The surface this binder covers is helical and rich in charge, with glutamates and arginines surrounding a few hydrophobic side chains. It belongs to an HTH tetR-type domain-containing protein, and the binder is an antibody Fv. The structures and binding effects described here are computed, and none has been measured.

Target: MAEDTRRRLIDGAIETVRRNGIAGTSARTVAATAGVNQALVFYHFGSVADLLSEACRVATAENVERYHEQFAAVRTLRELLVLGRELHTDQRDRGNVTLLAQMLAGAQADERLAAATRDAIGLWVREIEAVLRRVVTGSPIEPVVDVTGLAHAVSAAFVGMELFEAVDPAGSSAALDALDRLGILLEVADELGPVASSALRRRIRSATAGQN

Starting design: VH: EVQLQESGPSLVKPSQTLSLTCSVTGDSDTDRPLSWIRKFPGNKLEYMGYIILFDITKYHPSLKSRISITRDTSKNQYYLQLNSVTTEDTATYYCARRQLAYWGQGTSVTVSS VL: DIVLTQSPATLSVTPGDSVSLSCRASQSVSKYLHWYQQKSHESPRLLIKYASTLVSGIPSRFSGSGSGTDFTLSINSVETEDFGMYFCQQSKTNLYTFGGGTKLEIK

The predicted pose of the binder on its target:
């Protein structure tokens, strides 16, 4: 009973943000969407911001879990880009790109929303980091790659491209094409024979030696 | 290799609570998501619900007030509790990983007076 | 709920025949449709994931096709071990649904 109501409020909050934005989200509008008394927002969560924070975490955990096996199957950067395009289409169709945009906007003005959005994005970063560790292991670039840093950069780039698609689809497509070309370069490096691969690694080390 | 095995009573009386355990072996990650599925007489499969990271659960709407899925990560065990059972809950019950690639062997449960 | 309708309910064939099993969704599930085999007294076995991806260890005589609402599982040259129940399952929604199954039996 209480668990069912709590879940209905979470699902109602997600739907309300998708339809009305953060600005149009209140205990009244969430409760109306969930089909429950608005006092239950305060009883179960204490505030609308805490409800939204929990809703963000729940929605993201469920979405990340949906794609976990697909991430686990990725072996190349180009496969990651293909998965990213498929994930974007699916998430847009579910209204989750809109939800992400609204939560990021709300995070600018509310630290609880910022903390929840950071935690949610971190779940995606963890999946991407696992992929990048597999892709980079054994590559000529492995010694110079900060995998954790790259996972954050890739995640930020995907989030940015997802948000920009609604405004500039051609620019977003061009950005994905550019990333695909970088993936081709990595694949070429991975296909090198032992002698060429060793020479490439030596050149990369030499080129990065002055960056301390 | 990951192995899942269901255990619990094979006979439950109407209005009682059905309690089943899924024991997982061969998996060093004790925080993995798990699903419960049941197969009715006549070969109809029903996805009952899941538990994932942070103990987040979701249940089939027809079961929402009667079902509880929980876990004990220290034992790598997952639990299904179904309250107020009727003869319509007679089925073979399975646990499976969330993506349904790994299934337990199933346990047959009859609800009868 | 997304309803998955499988047809035919029963398909009687001779070993060596090639067959196709149908799964129709009440609304688009994109590529998020999976196929299972279940033999008597066994757990379901995943054959095809994401409409067309053959699972490692599954014989190449199995294949899947389709997208959106219409999906097909094909078995090229049925073998005696292939008889049993076949189910489709969608993962477009968080609460998965299954088709009613097709029984593949020997003629």
């Amino acid at each position: 009973m209480a668990e069912d109501t709590r879940r209905r409020l979470i699902d109602g909050a997600i739907e309300t943000v998708r339809r009305n934005g953060i600005a149009g989200t209140s205990a009244r509008t969430v409760a109306a969407t969930a089909g429950v008394n608005q006092a239950l927002v305060f009883y179960h969560f204490g505030s609308v911001a805490d409800l939204l924070s929990e809703a963000c975490r729940v929605a993201t955990a469920e979405n990340v879990e949906r794609y976990h096996e697909q991430f686990a199957a990725v072996r190349t950067l180009r496969e990651l880009l293909v998965l990213g395009r498929e994930l974007h289409t699916d998430q847009r169709d579910r209204g989750n790109v809109t939800l992400l945009a609204q939560m990021l906007a709300g995070a600018q003005a509310d630290e609880r929303l910022a903390a929840a959005t950071r935690d949610a994005i971190g779940l995606w970063v963890r999946e991407i980091e696992a992929v990048l560790r597999r892709v980079v292991t054994g590559s000529p670039i492995e010694p110079v790659v900060d995998v954790t840093g790259l996972a954050h950069a890739v995640s930020a780039a995907f989030v940015g491209m997802e948000l920009f698609e609604a405004v500039d689809p051609a620019g977003s497509s061009a950005a994905l094409d550019a990333l695909d070309r970088l993936g081709i370069l990595l694949e070429v490096a991975d296909e090198l024979g032992p002698v060429a691969s060793s020479a490439l690694r030596r050149r990369i080390r030499s080129a990065t030696a002055g960056q301390n | 290799e990951v192995q899942l095995q269901e255990s619990g009573p094979s006979l439950v009386k109407p209005s009682q609570t059905l309690s089943l355990t899924c024991s997982v072996t061969g998996d060093s990650d004790t925080d993995r998501p798990l699903s419960w599925i049941r197969k009715f007489p006549g070969n109809k499969l029903e996805y009952m619900g899941y538990i994932i990271l942070f103990d987040i659960t979701k249940y089939h709407p027809s079961l929402k007030s009667r079902i509880s899925i929980t876990r004990d990560t220290s034992k790598n065990q997952y639990y299904l509790q179904l309250n107020s059972v009727t003869t319509e809950d007679t089925a073979t019950y399975y646990c499976a990983r969330r993506q349904l690639a790994y299934w337990g062997q199933g346990t047959s449960v009859t609800v009868s007076s | 709920d997304i309803v998955l309708t499988q047809s035919p309910a029963t398909l009687s064939v001779t070993p060596g025949d090639s067959v196709s099993l149908s799964c129709r969704a009440s609304q688009s599930v994109s590529k998020y449709l999976h196929w299972y085999q279940q033999k008597s007294h066994e757990s379901p076995r995943l054959l095809i994931k994401y409409a067309s991806t053959l699972v490692s260890g599954i014989p190449s005589r199995f294949s899947g096709s389709g997208s959106g609402t219409d999906f097909t599982l094909s078995i090229n040259s049925v073998e005696t071990e292939d008889f049993g129940m076949y189910f489709c399952q969608q993962s477009k929604t968080n609460l998965y649904t299954f088709g009613g199954g097709t029984k593949l039996e020997i003629k």

H: and L: mark the antibody's heavy and light chains, each numbered sequentially, and residues without a prefix are the target's. Each candidate is made from, and compared with, the best design so far: the template.

The first candidate combines H:I52Y, H:L53I and H:I56L in CDR-H2. H:Ile52 rests against Ala61, Glu62 and Glu65, H:Leu53 against Leu123, and H:Ile56 against Val58. It ranks far lower, and no reliable pose emerges. The loop may need a close fit, but the edits cannot be judged separately.

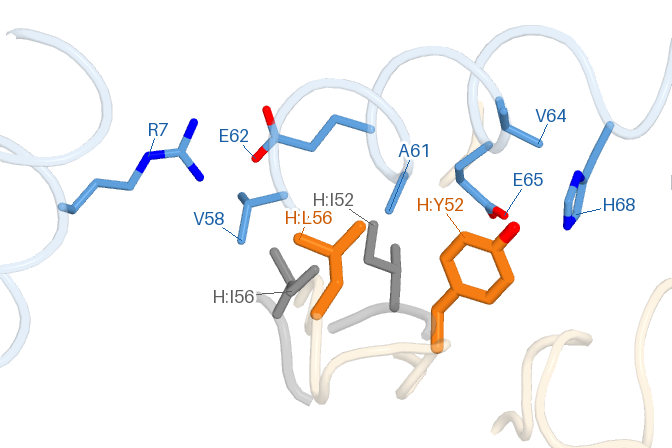
H:I52Y and H:I56L near Val58, Ala61, Glu62 and Glu65, with old side chains gray, new ones orange and target residues blue. The close-ups each come from a single predicted structure, whose polar contacts are dashed; a bond that most other predictions lack is treated as absent in the text.

H:P33R replaces a CDR-H1 proline that lies against Glu65. Computed binding goes down sharply. Arginine looks a natural partner for glutamate, and without a dependable pose the result stays unexplained.

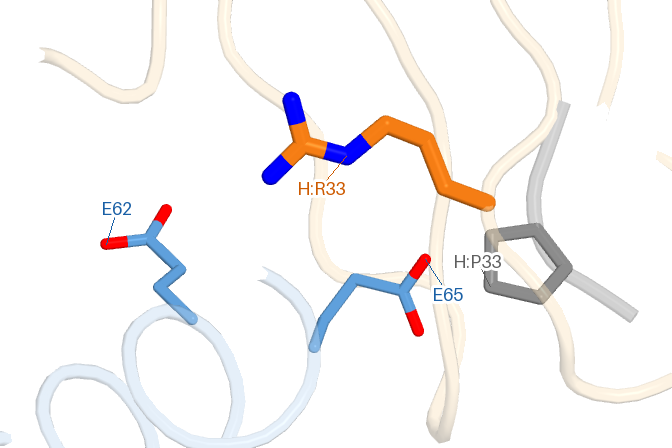
H:P33R laid onto the template's pose, near Glu62 and Glu65.

Next, H:P33R is joined by H:D31R and, in CDR-L3, L:T93Q. H:Asp31 has no lasting contact, and L:Thr93 only grazes Arg66. This candidate comes out ahead in the prediction and becomes the template. H:Arg31 forms a salt bridge with Glu127 and H:Arg33 with Glu65, while L:Gln93 remains peripheral. Replacing an acid with a base plausibly suits this acidic patch, though either added edit, or both, could account for the turnaround.

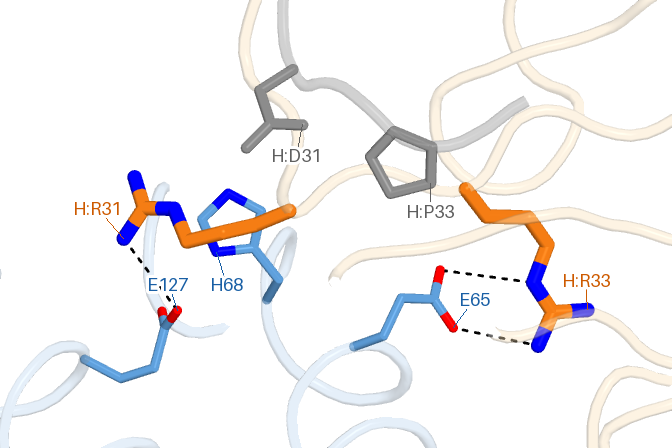
H:D31R and H:P33R by Glu65, His68 and Glu127, with the old binder laid onto the new pose.

H:R33H exchanges the arginine paired with Glu65 for histidine. The modelled interface deteriorates. Histidine still touches Glu65, but the salt bridge is gone, apparently with too little gained in return.

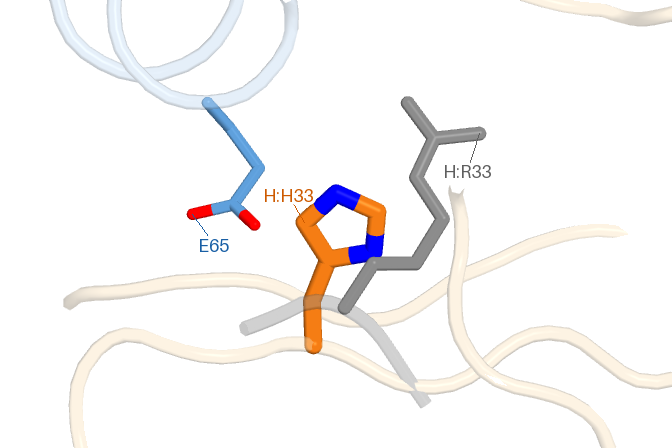
H:R33H beside Glu65.

H:R33L puts leucine in place of that same arginine. The result is a better predicted binder, and the new template. H:Leu33 nestles against Glu65 and hydrogen-bonds to it through its own backbone, while neighboring H:Arg32 gains salt bridges to Glu65 and Glu127. Leucine may succeed where histidine does not because this arrangement lets the neighbor supply the charge.

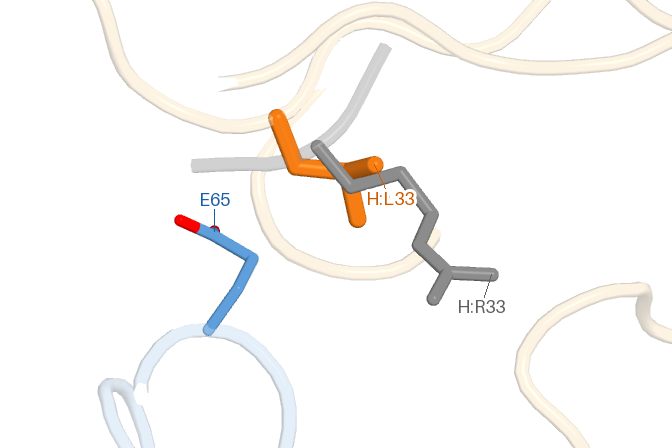
H:R33L beside Glu65.

In CDR-L3, L:N94G removes an asparagine that hydrogen-bonds to Glu62 and Arg66. The candidate falls far behind in the prediction. Glycine only brushes Arg66, and CDR-H2 loses some packing too. An amide can both donate and accept hydrogen bonds, which probably suits a spot between opposite charges.

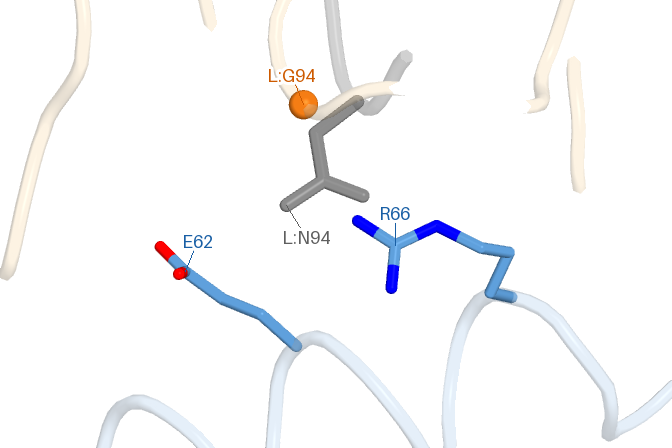
L:N94G with Glu62 and Arg66.

H:R32Y alters the CDR-H1 arginine that bridges Glu65 and Glu127 and both stacks against and hydrogen-bonds to His68. It ranks much lower. Tyrosine holds on to His68 and adds a hydrogen bond to Glu69, but it cannot form salt bridges, and the H:Leu33 backbone bond disappears. Positive charge seems important here, even though H:Arg31 steps in at Glu127.

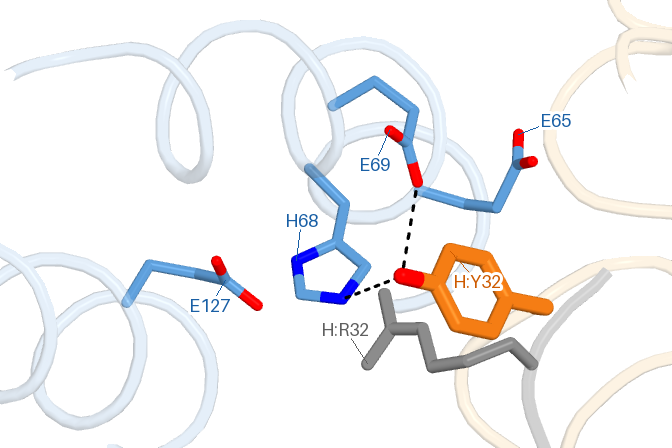
H:R32Y among Glu65, His68, Glu69 and Glu127.

L:S91R enlarges a CDR-L3 serine whose backbone hydrogen-bonds to Arg66. Predicted binding goes down steeply. The bond is lost, the new arginine scarcely meets Arg66, and several CDR-H2 contacts slip. Bulk and like charge are both possible causes.

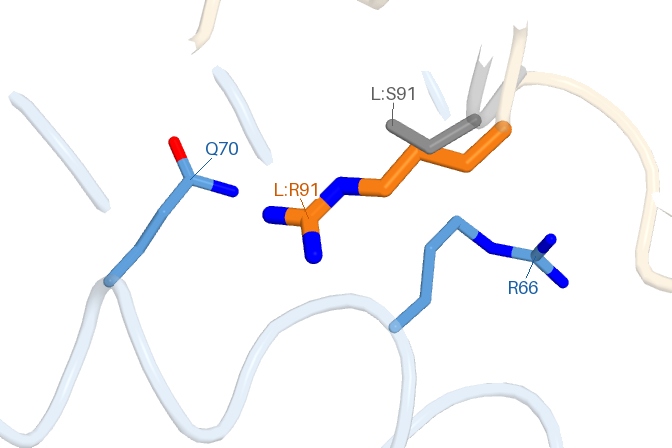
L:S91R near Arg66 and Gln70.

L:S91D gives the same serine, with its backbone bond to Arg66, a negative charge instead. This is a poorer predicted binder than the template. The bond survives, but no salt bridge appears, and H:Phe54 leaves Leu123. With neither charge helping, the position may simply prefer a small, neutral residue.

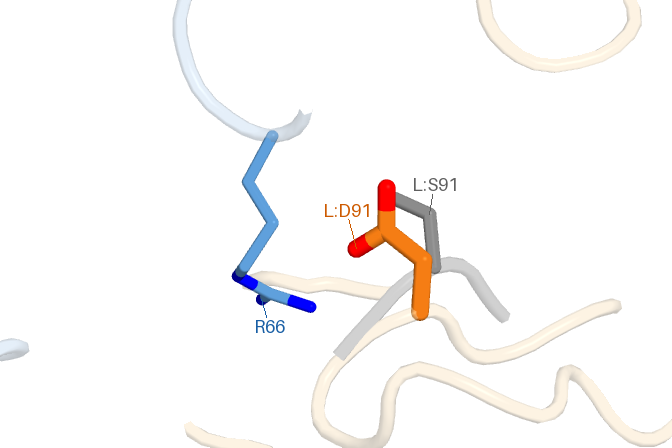
L:S91D beside Arg66.

Another candidate groups H:L33M, H:F54V and L:N94D. In the template, H:Leu33 contacts Glu65, H:Phe54 lies on Arg57 and Leu123, and L:Asn94 links Glu62 and Arg66. The combination ranks lower. Methionine preserves leucine's contacts, but valine no longer reaches the target consistently. Aspartate pairs with Arg66 at the price of sitting near the like-charged Glu62. Lost packing and repulsion could each contribute.

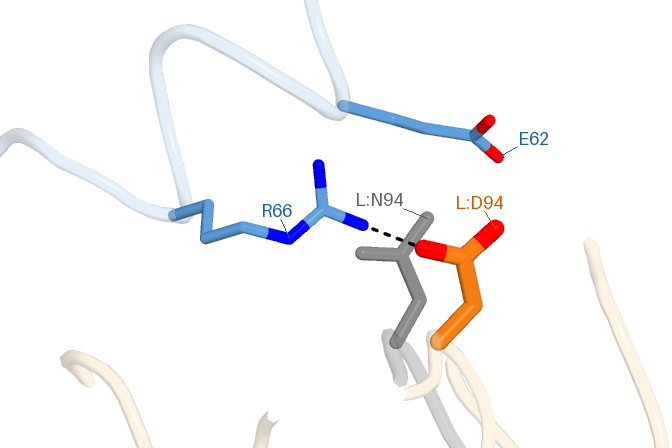
L:N94D with Glu62 and Arg66.

H:F54W swaps the CDR-H2 phenylalanine on Arg57 and Leu123 for tryptophan. The modelled interface improves, and this becomes the template. The larger ring keeps those partners and extends to Ala61 and Asp119, so fuller coverage of this partly hydrophobic patch is the likely benefit.

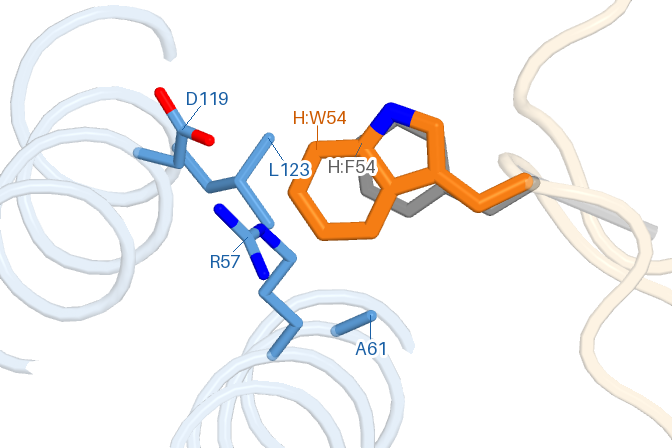
H:F54W against Arg57, Ala61, Asp119 and Leu123.

H:R31Q, H:L33Q and L:K31L come together. H:Arg31 now sits near the like-charged Arg126, H:Leu33 holds Glu65, and L:Lys31 in CDR-L1 forms a salt bridge with Glu86. The candidate comes out well behind in the prediction, with no trustworthy pose. Removing positive charges that face an acidic surface may hurt, but no single edit can be blamed.

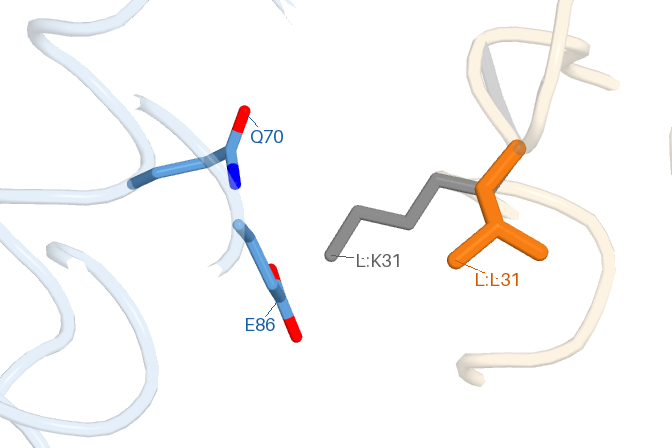
L:K31L laid onto the template's pose, near Gln70 and Glu86.

H:I56L, this time alone, changes the isoleucine resting on Val58 and Glu62. Computed binding drops heavily. Leucine keeps Val58 but loses Glu62, and adjacent H:Thr57 gives up its hydrogen bond to Glu3. The two side chains are isomers, so shape is probably what matters.

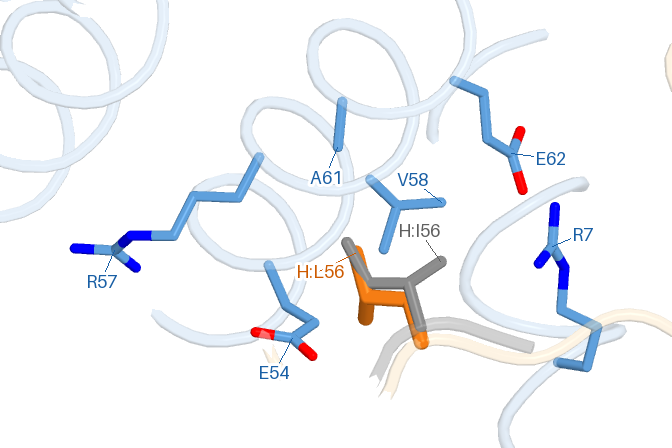
H:I56L near Arg7, Val58 and Glu62.

H:I56V shortens that isoleucine on Val58 and Glu62, alongside L:K92Q and L:N94K. L:Lys92 pairs with Asp90 and contacts Arg94, while L:Asn94 spans Glu62 and Arg66. This candidate ranks lower. Valine, like leucine, misses Glu62. Glutamine hydrogen-bonds to Arg94 but forfeits the Asp90 salt bridge. The new lysine pairs with Glu62, yet loses Arg66 and approaches the positive Arg7. Any of these trades could be responsible.

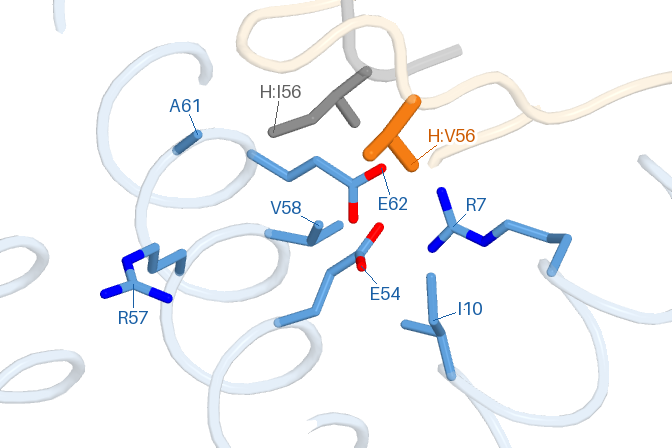
H:I56V near Arg7, Val58 and Glu62.

The best design overall is therefore the H:F54W template, which differs from the start by H:D31R, H:P33L, H:F54W and L:T93Q. It is a far better predicted binder than the starting design, and its interface is modelled with confidence.

Final design: VH: EVQLQESGPSLVKPSQTLSLTCSVTGDSDTRRLLSWIRKFPGNKLEYMGYIILWDITKYHPSLKSRISITRDTSKNQYYLQLNSVTTEDTATYYCARRQLAYWGQGTSVTVSS VL: DIVLTQSPATLSVTPGDSVSLSCRASQSVSKYLHWYQQKSHESPRLLIKYASTLVSGIPSRFSGSGSGTDFTLSINSVETEDFGMYFCQQSKQNLYTFGGGTKLEIK

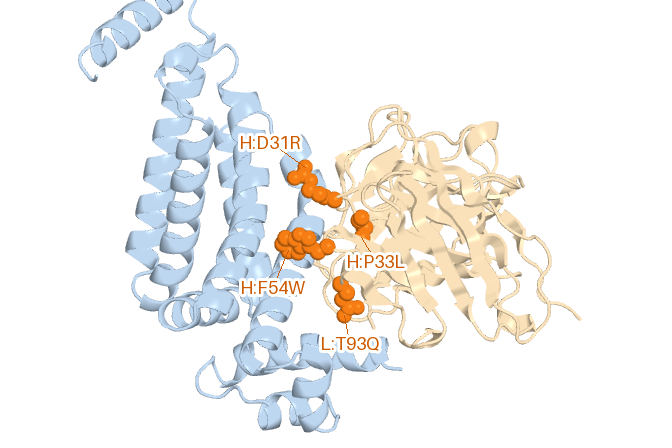
The final complex, with the target pale blue, the binder pale orange and side chains that differ from the start as orange spheres.

For this target, the predictions favor well-fitted hydrophobic side chains on the heavy chain: tryptophan at H:54 over Ala61 and Leu123, isoleucine at H:56 on Val58 and Glu62, and leucine at H:33 against Glu65. They favor arginine at H:32 to reach Glu65 and Glu127, a neutral amide at L:94 between Glu62 and Arg66, and a small, uncharged residue at L:91. Lysines at L:31 and L:92 pair with Glu86 and Asp90, though neither is tested alone, and the same caution applies to keeping H:Arg31 and L:Gln93.

The predictions argue against reshaping H:56, removing the charge at H:32, stripping the side chain from L:94 or charging L:91. They also discourage adding a charge merely because an opposite one lies nearby, since acids and bases sit so close together here that pairing with one can mean crowding another.